The target is a DUF2505 domain-containing protein from Nocardioides.

Target sequence: MLWSDDLPSDMMSAMKFHKEIRFTGDLDTVFAMLTDKAFREKVAETAGADTWQVTVEERGDGVQAVVDTSQSTAGFPGPAVKVLGSHFDIHQEEDWTSRTEGTMLVTIPGKPGTVRGTVTLRQDGSEVVQTIDADIKVSIPLVGGKIEKLIGSAVGSVLKTQQSVGADWLAG

Starting antibody Fv, with each chain numbered sequentially: VH: EVQLQQSGAELVRPGASVKLSCTASGFTITDYEMHWVKQRPEQGLEWIGRINTKEGDIRYAPKFQDKATITADTSSNTAYLQLSSLTSEDTAVYYCTRDLPGTQFYFDYWGQGTTLTVSS VL: DIQMTQTTSSLSASLGDRVTISCRASQDILDWLNWYQQKPDGTVKLLIYYAKYLESGVPSRFSGSGSGTDYSLTISNLEQEDIATYFCQQAYWYPYTFGGGTKLEIK

Co-folded model of the target and the binder:
Amino acid sequence: MLWSDDLPSDMMSAMKFHKEIRFTGDLDTVFAMLTDKAFREKVAETAGADTWQVTVEERGDGVQAVVDTSQSTAGFPGPAVKVLGSHFDIHQEEDWTSRTEGTMLVTIPGKPGTVRGTVTLRQDGSEVVQTIDADIKVSIPLVGGKIEKLIGSAVGSVLKTQQSVGADWLAG
Amino acid sequence: EVQLQQSGAELVRPGASVKLSCTASGFTITDYEMHWVKQRPEQGLEWIGRINTKEGDIRYAPKFQDKATITADTSSNTAYLQLSSLTSEDTAVYYCTRDLPGTQFYFDYWGQGTTLTVSS
Amino acid sequence: DIQMTQTTSSLSASLGDRVTISCRASQDILDWLNWYQQKPDGTVKLLIYYAKYLESGVPSRFSGSGSGTDYSLTISNLEQEDIATYFCQQAYWYPYTFGGGTKLEIK
């Protein structure tokens, strides 16, 4: 036997992630909420972070939101705990170039795994639709794809929390 | 070659404590997570817990939280399992094993096992 | 905790037979399932990891299959050295748990 098997190329590819969430209201009001420091703090708290630090800065005609959180892996599946440890930090950047278009990057300092993509807003009748299109990449042989799916589920859960917190925020 | 050499058989009385050892060769335990597994006749295998010496992280199965203490001495490349307040339920063979943190989710090498007998 | 069930505790087969050992999880474990062989002298070796991947040095007559809650280990062309107890183990949720074992004997 003259050569070892190469790793399949799809073991190193990113997982596609797509999610839409909805808020009742107009685009300007929802954008203001999504770029409001207190709103992002409430989402982090409600999603179960132990600590959070949020900054929101205007950048020319756009806005940058940075959300840094720390949390425990209590209640996580074992593979996620092995990758993340007992506690981990999340660094999230959103760079909005307009009220309707932005990019996002989520990293976990010192750990493998990134979420990189776009966030967009559109008005759909009485609702604003926030769309997340991203690649989730974990470069671990054989199991990277499985761990990417776990991350996708976690991101989806946080977005559901954001939708719920947003509904309360906008009602009141 | 990877080896996990466990300490010899123990015969102890109820109420005592015992400390079992597992010495690694062919790898450094700081690069791995070290695990302990209990096997009683007719009861199968039970995972006790693990230690990550590099991260200083220890995790126990809930039923062993108040029974077991896992430690390690990186200078001697040895993991330890201490069992306290021994009862007949602690009579078993105890295995040490390893996996590579963050990349392996299976136990690729096992020690030979240590027989513990708790007898009055 | 995730319960792992091997309903067959003991199995007898002849040399050359194909043998299948079953393992069921109490919930979906997403293929985080490993198989171990314990010889009569107590020696434990990994056979299969992540439901289907063969560990280096394990004979190709061993294979794993299944998904979700139902998994199997198959031994084709049974040999004398395969006398052992076989355990499945899930690595999806802490605490890690094992099946009760299936003891294989040659008749």
């Amino acid at each position: 036997m003259l050569w070892s098997d190469d790793l399949p190329s799809d073991m190193m590819s990113a997982m596609k992630f797509h999610k839409e969430i909805r808020f009742t209201g107009d685009l300007d009001t929802v954008f203001a909420m999504l770029t409001d420091k207190a709103f992002r703090e409430k989402v982090a708290e409600t999603a179960g972070a132990d600590t959070w630090q949020v900054t929101v800065e205007e950048r020319g005609d756009g806005v940058q939101a940075v959300v840094d959180t720390s949390q425990s892996t209590a209640g996580f599946p074992g593979p996620a705990v092995k990758v993340l440890g007992s506690h981990f930090d999340i660094h999230q950047e959103e760079d909005w170039t307009s009220r309707t278009e932005g990019t996002m990057l989520v990293t976990i300092p010192g750990k493998p795994g990134t979420v990189r993509g776009t966030v967009t807003l559109r008005q759909d009748g009485s609702e604003v639709v926030q769309t997340i299109d991203a690649d989730i990449k974990v470069s671990i042989p054989l199991v990277g794809g499985k761990i990417e799916k776990l991350i996708g589920s976690a991101v989806g859960s946080v977005l559901k929390t954001q939708q719920s917190v947003g509904a309360d925020w906008l009602a009141g | 070659e990877v080896q996990l050499q466990q300490s010899g058989a123990e015969l102890v009385r109820p109420g005592a404590s015992v400390k079992l050892s597992c010495t690694a060769s062919g790898f450094t335990i700081t690069d791995y997570e070290m695990h302990w597994v209990k096997q009683r006749p007719e009861q199968g295998l039970e995972w006790i817990g693990r230690i990550n010496t590099k991260e200083g992280d220890i995790r126990y199965a809930p039923k062993f939280q108040d029974k077991a203490t896992i430690t390690a001495d990186t200078s001697s490349n040895t993991a330890y399992l201490q069992l306290s307040s021994l009862t007949s339920e602690d009579t078993a063979v105890y295995y040490c094993t390893r996996d590579l943190p963050g990349t392996q989710f299976y136990f690729d090498y096992w020690g030979q096992g240590t027989t513990l007998t708790v007898s009055s | 905790d995730i319960q792992m069930t091997q309903t067959t505790s003991s199995l007898s087969a002849s040399l050359g037979d194909r043998v299948t050992i079953s393992c069921r999880a109490s919930q979906d474990i997403l293929d985080w399932l490993n198989w171990y062989q314990q010889k009569p002298d107590g020696t434990v070796k990994l056979l299969i990891y992540y439901a289907k991947y063969l560990e280096s040095g394990v004979p190709s007559r061993f294979s794993g299959s299944g998904s979700g809650t139902d998994y199997s280990l198959t031994i084709s062309n049974l040999e004398q050295e395969d006398i052992a107890t076989y355990f499945c183990q899930q690595a999806y949720w802490y605490p890690y748990t094992f099946g009760g074992g299936t003891k294989l004997e040659i008749k």

All structures and changes in binding described here come from a computational model that scores predicted interfaces, and none were measured.

## Mutant 1: light Y53H

Light Y53H was predicted to be neutral. In CDR-L2, the tyrosine had rested against target L142, while the smaller histidine only grazed it. Weakening that contact at no apparent cost suggested that it contributed little. The starting design remained the baseline.

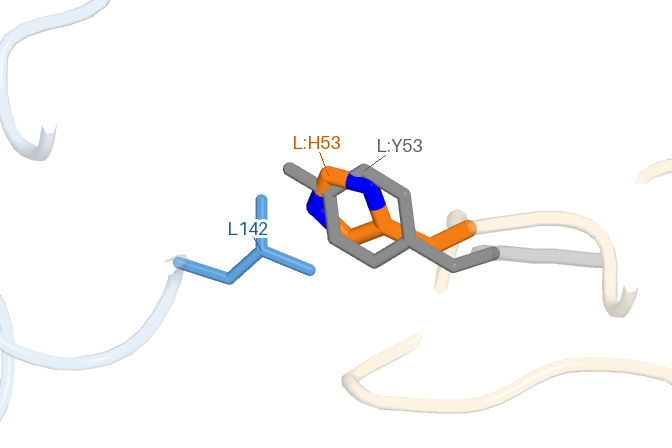
Light Y53H beside target L142, with the old side chain in gray, the new one in orange and the target's residues in blue. Dashes in these pictures mark polar contacts in a single prediction; the text goes by what most predictions agree on, which may be fewer bonds.

## Mutant 2: light Y50I

Light Y50I ranked better and became the baseline. This CDR-L2 tyrosine had lain against target L142 and V143, and isoleucine shifted the contact to V143 and K146. A compact, branched hydrocarbon may fit better than a broad ring between a valine and the nonpolar stem of a lysine. The gain came despite the loss of backbone hydrogen bonds from heavy Q104 to target K82 and from light L30 to target K146.

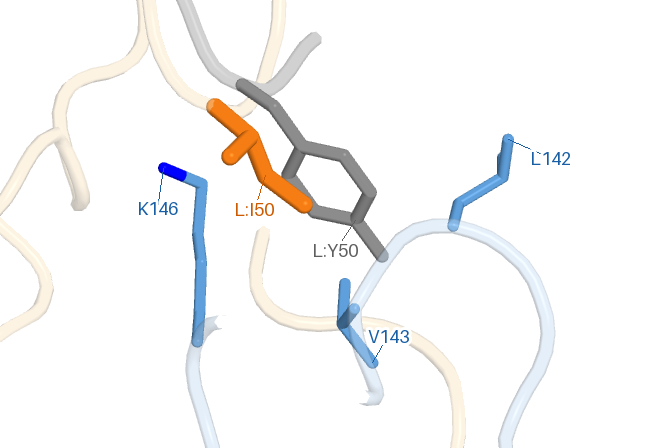
Light Y50I with target L142, V143 and K146.

## Mutant 3: heavy R59Q/D99Y/F105M and light D31E

Heavy R59Q/D99Y/F105M with light D31E scored far below the baseline and was dropped. The model could not place this antibody reliably, so only the old contacts offered clues. Heavy D99 had formed a salt bridge with target K82, and heavy F105 had nestled among P79, K82, V83 and V143. Light D31 had paired with target K146, while heavy R59 only skimmed T73 and V81.

Replacing a lysine's acidic partner with a bulky, neutral tyrosine was a plausible cause, though the four mutations could not be separated.

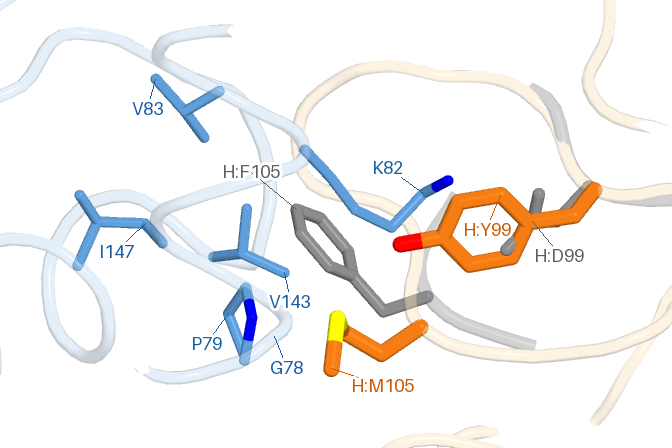
Heavy F105M and D99Y laid onto the earlier design's pose, with target G78, P79, K82, V83, V143 and I147.

## Mutant 4: light Y53R/Y96A

Computed binding fell sharply with light Y53R/Y96A, and neither mutation was kept. No dependable pose emerged. Both tyrosines had made only glancing contacts, Y53 with target L142 and Y96, in CDR-L3, with G78 and K82, which did little to explain the loss. Position 96 commonly lies where the light and heavy domains meet, so alanine may have left the binding loops unsupported. The new charge at 53 could also have contributed.

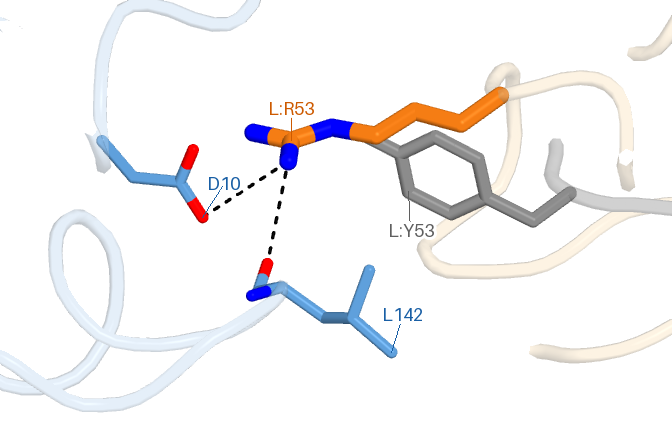
Light Y53R with target D10 and L142.

## Mutant 5: heavy P101I and light Y92L

Heavy P101I with light Y92L was predicted to be beneficial. In CDR-L3, leucine traded the tyrosine's contacts with target P77 and L150 for one with P79. It kept the main-chain hydrogen bond to G78, which needs no particular side chain. In CDR-H3, isoleucine stayed at the fringe of target K82, as proline had.

Elsewhere, heavy R59 gained a hydrogen bond to target T73 and settled against V81, heavy D57 met S86, and light W93 lost touch with G75. These shifts suggested a slight reseating of the antibody, which either mutation might have caused. Both entered the baseline.

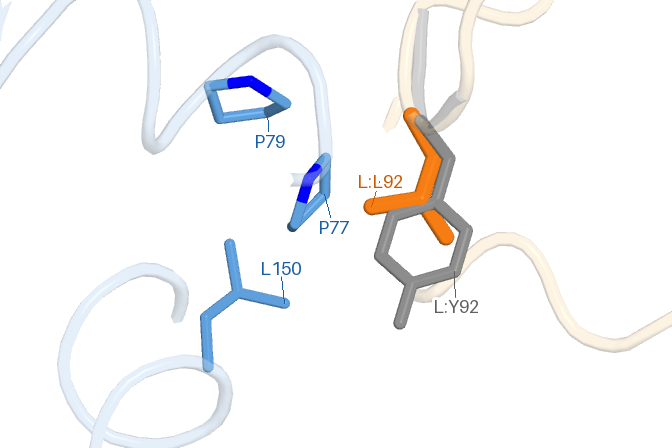
Light Y92L with target P77, P79 and L150.

## Mutant 6: light D31E/A91Y

Light D31E/A91Y scored above the baseline and replaced it. The longer acid in CDR-L1 preserved the salt bridge to target K146. In CDR-L3, alanine had hardly reached target G78 and P79, whereas tyrosine lay against P79. Aromatic rings pair well with proline, so filling this space may have helped, although neither mutation was tested alone.

Light L92 also reached target L150, light Y96 closed onto G78, and heavy R59 added a hydrogen bond to the backbone of T73.

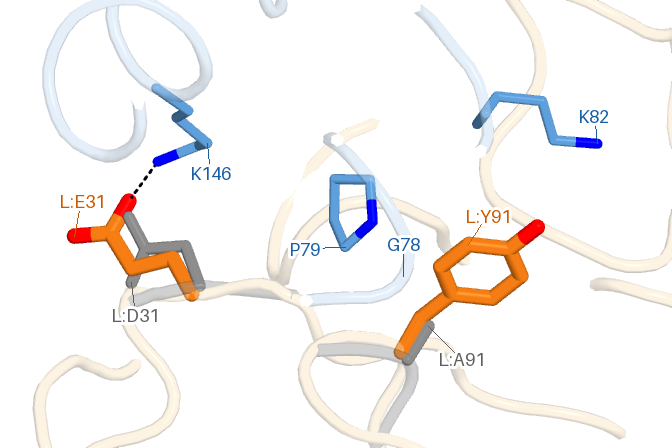
Light A91Y and D31E with target G78, P79, K82 and K146.

## Mutant 7: heavy R59H and light Y96H

The pairing of heavy R59H and light Y96H ranked far worse and was discarded. Arginine had reached from CDR-H2 to hydrogen-bond with target T73 and lean on V81, while tyrosine had covered G78. Neither histidine held a stable contact with the target, probably because each was shorter than the residue it replaced. Heavy E55 also slipped off target G85, and a new contact between light Y91 and target K82 did not make up the difference.

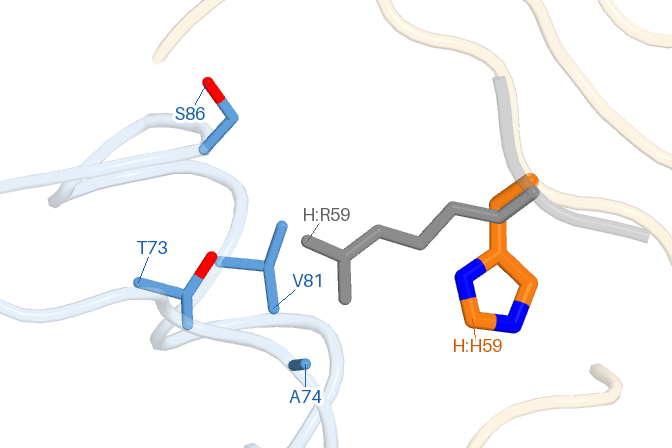
Heavy R59H with target T73, A74, V81 and S86.

## Mutant 8: heavy E55D and light I50Y/Y91S/L92D

Heavy E55D with light I50Y/Y91S/L92D was predicted to be strongly deleterious, so the baseline stood. Its pose was too uncertain to read. Heavy E55, in CDR-H2, had touched target G85 and hydrogen-bonded with S86. Light I50 reverted to the less favored tyrosine, while light Y91 and L92, which had covered target P79 and L150, became small and polar.

Putting serine and a charged aspartate against that nonpolar surface was probably costly, but no single mutation could be blamed.

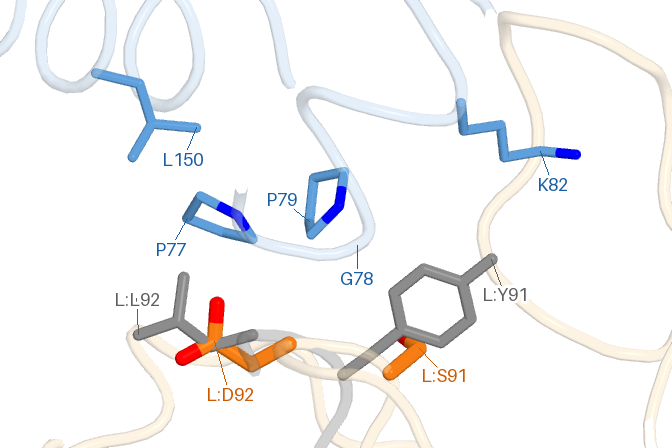
Light L92D and Y91S with target P77, G78, P79, K82 and L150.

## Mutant 9: heavy Q104E and light I50R

Computed binding went down with heavy Q104E and light I50R, and both were set aside. In CDR-H3, glutamate made the same backbone hydrogen bond to target K82 that glutamine made in the baseline, without forming a salt bridge. Arginine stayed on target V143 and hydrogen-bonded to the backbone of L142, but gave up isoleucine's contact with K146. A positive charge may be unwelcome so near that lysine.

Light L30 regained its backbone hydrogen bond to target K146, while heavy F105 lost V83. The new hydrogen bonds evidently did not offset the losses.

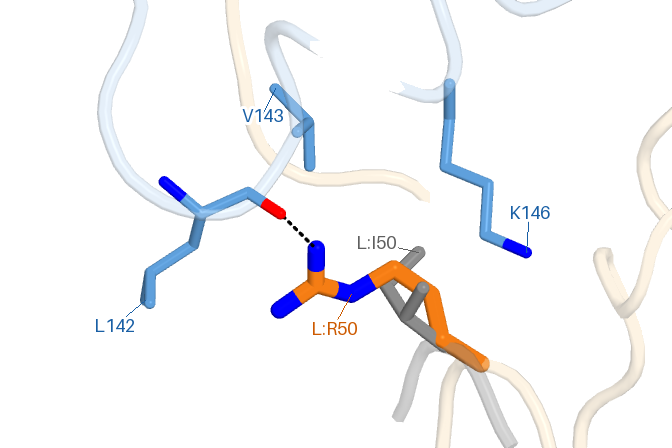
Light I50R with target L142, V143 and K146.

## Mutant 10: heavy D99V and light Y96N

Heavy D99V with light Y96N was predicted to bind much worse and was not retained. Valine could not replace the CDR-H3 salt bridge and scarcely met target K82, while asparagine lost the tyrosine's hold on G78. Heavy R59 also lost its bond to the backbone of target T73, though light L92 picked up P77.

Heavy D99 and light Y96 had each been replaced in earlier mutants that fared badly. That suggested both mattered, although neither had been changed alone.

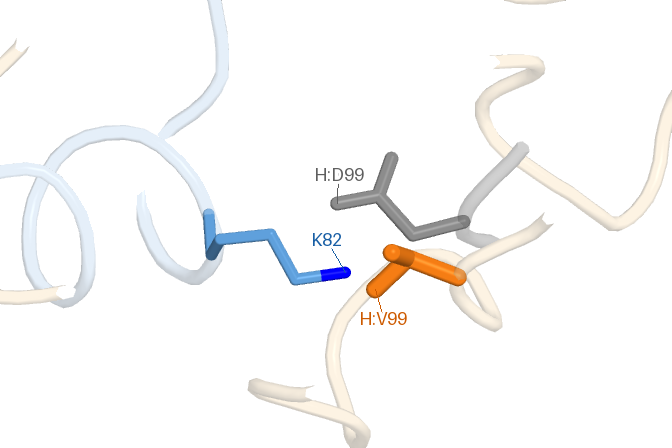
Heavy D99V with target K82.

## Mutant 11: light L30F/Y53Q

Light L30F/Y53Q ranked level with the baseline, which stayed unchanged. In CDR-L1, leucine had brushed target K146 and L150, and phenylalanine brushed only K146. Glutamine took over the tyrosine's contact with target L142, and light L92 drew away from L150. Both mutated positions appeared to be tolerant sites at the rim, with no need for an aromatic ring at 53.

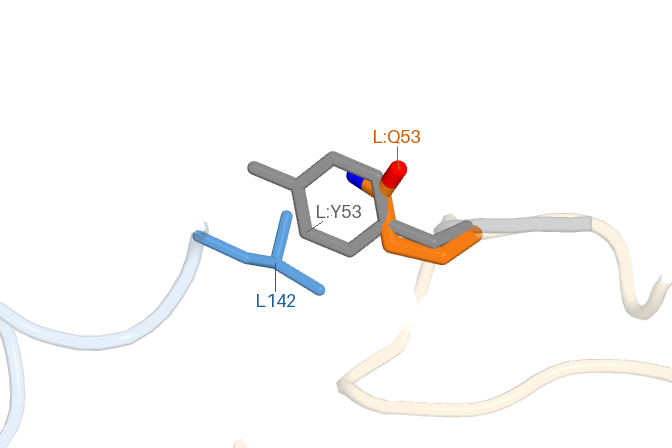
Light Y53Q with target L142.

## Mutant 12: heavy F105M

Heavy F105M made little difference to computed binding and was not adopted. Methionine kept this CDR-H3 position's contacts with target P79, K82 and V143, but not V83. Light Y91 gained target K82, and light L92 lost L150. A flexible hydrophobic chain apparently filled the site about as well as a ring, making F105M an unlikely sole cause of the drop in mutant 3.

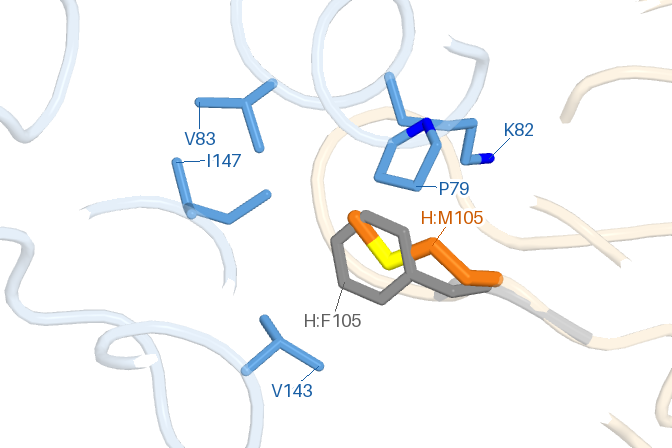
Heavy F105M with target P79, K82, V83, V143 and I147.

## Mutant 13: heavy R59Y and light E31Y/I50Q/Y91L

Heavy R59Y with light E31Y/I50Q/Y91L scored well below the baseline, a large loss that ruled it out. Light Y31 still touched target K146 but could not form a salt bridge, and light Q50 kept only V143. Light L91 made little of the former contact with P79.

Heavy Y59 found no lasting replacement for arginine's contacts with target T73 and V81. Heavy E55 left target G85 and S86 for a salt bridge with K111. With so much weakened together, the loss could not be assigned to one site.

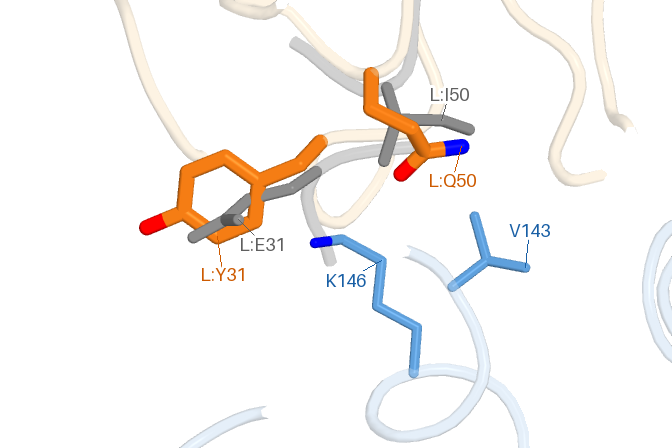
Light I50Q and E31Y with target V143 and K146.

## Mutant 14: heavy R59Y/F105Q and light L92H/W93F

Predicted binding dropped steeply for heavy R59Y/F105Q with light L92H/W93F, leaving the baseline in place. The model settled on no reliable arrangement. Heavy R59 was again removed from its site at target T73, and light W93, which had covered F76 and P77 from CDR-L3, became smaller. Heavy F105 and light L92, both neighbors of target P79, turned more polar.

Glutamine resembles the tolerated methionine in size, but burying its amide is expected to cost more. That was one possible cause among several.

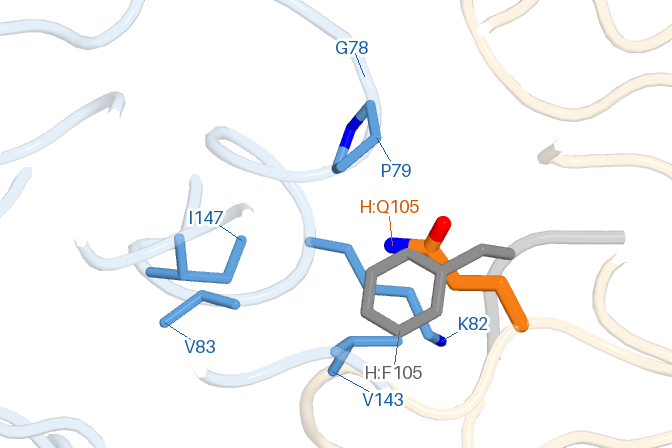
Heavy F105Q with target G78, P79, K82, V83, V143 and I147.

## Mutant 15: heavy E55D/F105M and light W32F/Y53H

Heavy E55D/F105M with light W32F/Y53H ranked better, and all four mutations were carried forward. Heavy D55 lost glutamate's hydrogen bonds to target S86 and its contact with G85. In CDR-L1, light F32 kept tryptophan's contacts with target P79, V143 and K146, but not I147 or L150. Heavy M105 again let go of V83, and light H53 only grazed L142.

Meanwhile, heavy T103 met target I140, light L30 reached L150, and light Y91 moved from P79 to K82. The contacts did not clearly explain the gain, though smaller side chains may have let neighbors settle closer. Since F105M and Y53H had each been neutral alone, the benefit probably came from W32F, E55D or the combination.

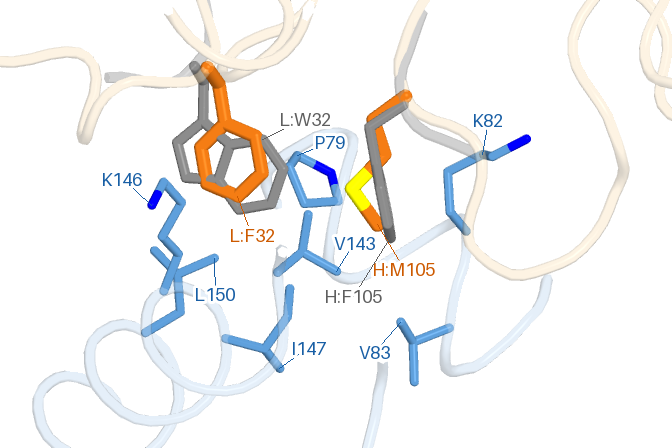
Heavy F105M and light W32F with target P79, K82, V83, V143, K146, I147 and L150.

## The overall best design

Mutant 15 was the best design, carrying heavy E55D/P101I/F105M and light D31E/W32F/Y50I/Y53H/A91Y/Y92L. It ranked far better than the start, and its interface was predicted with confidence.

Final sequence: VH: EVQLQQSGAELVRPGASVKLSCTASGFTITDYEMHWVKQRPEQGLEWIGRINTKDGDIRYAPKFQDKATITADTSSNTAYLQLSSLTSEDTAVYYCTRDLIGTQMYFDYWGQGTTLTVSS VL: DIQMTQTTSSLSASLGDRVTISCRASQDILEFLNWYQQKPDGTVKLLIYIAKHLESGVPSRFSGSGSGTDYSLTISNLEQEDIATYFCQQYLWYPYTFGGGTKLEIK

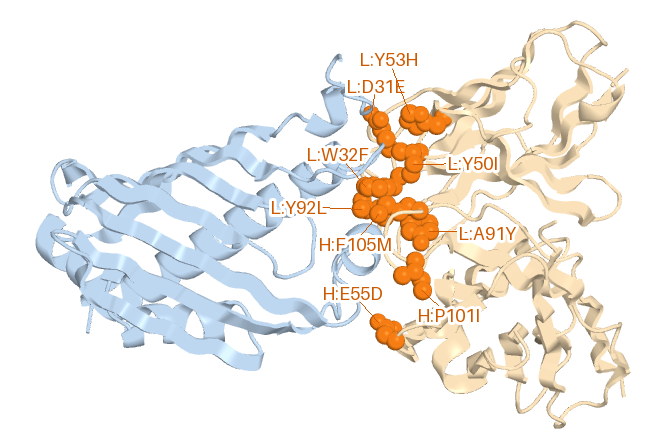
The whole final complex, with the target in pale blue, the binder in pale orange and side chains that differ from the start as orange spheres.

## What this target wants

The predictions favor acidic partners for the target's lysines: heavy E33 and D99 for K82, and an acid at light 31 for K146. The backbones of heavy L100 and Q104 also hydrogen-bond to K82.

Around target P79 and V143, they favor hydrophobic side chains that need not be large: phenylalanine or methionine at heavy 105, phenylalanine at light 32 and isoleucine at light 50. Along the target stretch from F76 to K82, the best design uses light Y91, L92, W93, Y94 and Y96, with the L92 backbone bonded to G78. Heavy R59 supplies the reach to target T73 and V81. Light 30 and 53 appear more forgiving.

The predictions argue against removing the acids at heavy 99 or light 31, replacing heavy R59 or light Y96, and putting polar or charged residues at heavy 105 or light 50, 91 and 92. These warnings are inferred from combined mutations, so each position's share remains uncertain. Overall, the model favors snug nonpolar packing with both lysines paired, and extra hydrogen bonds or bigger rings did not reliably improve computed binding.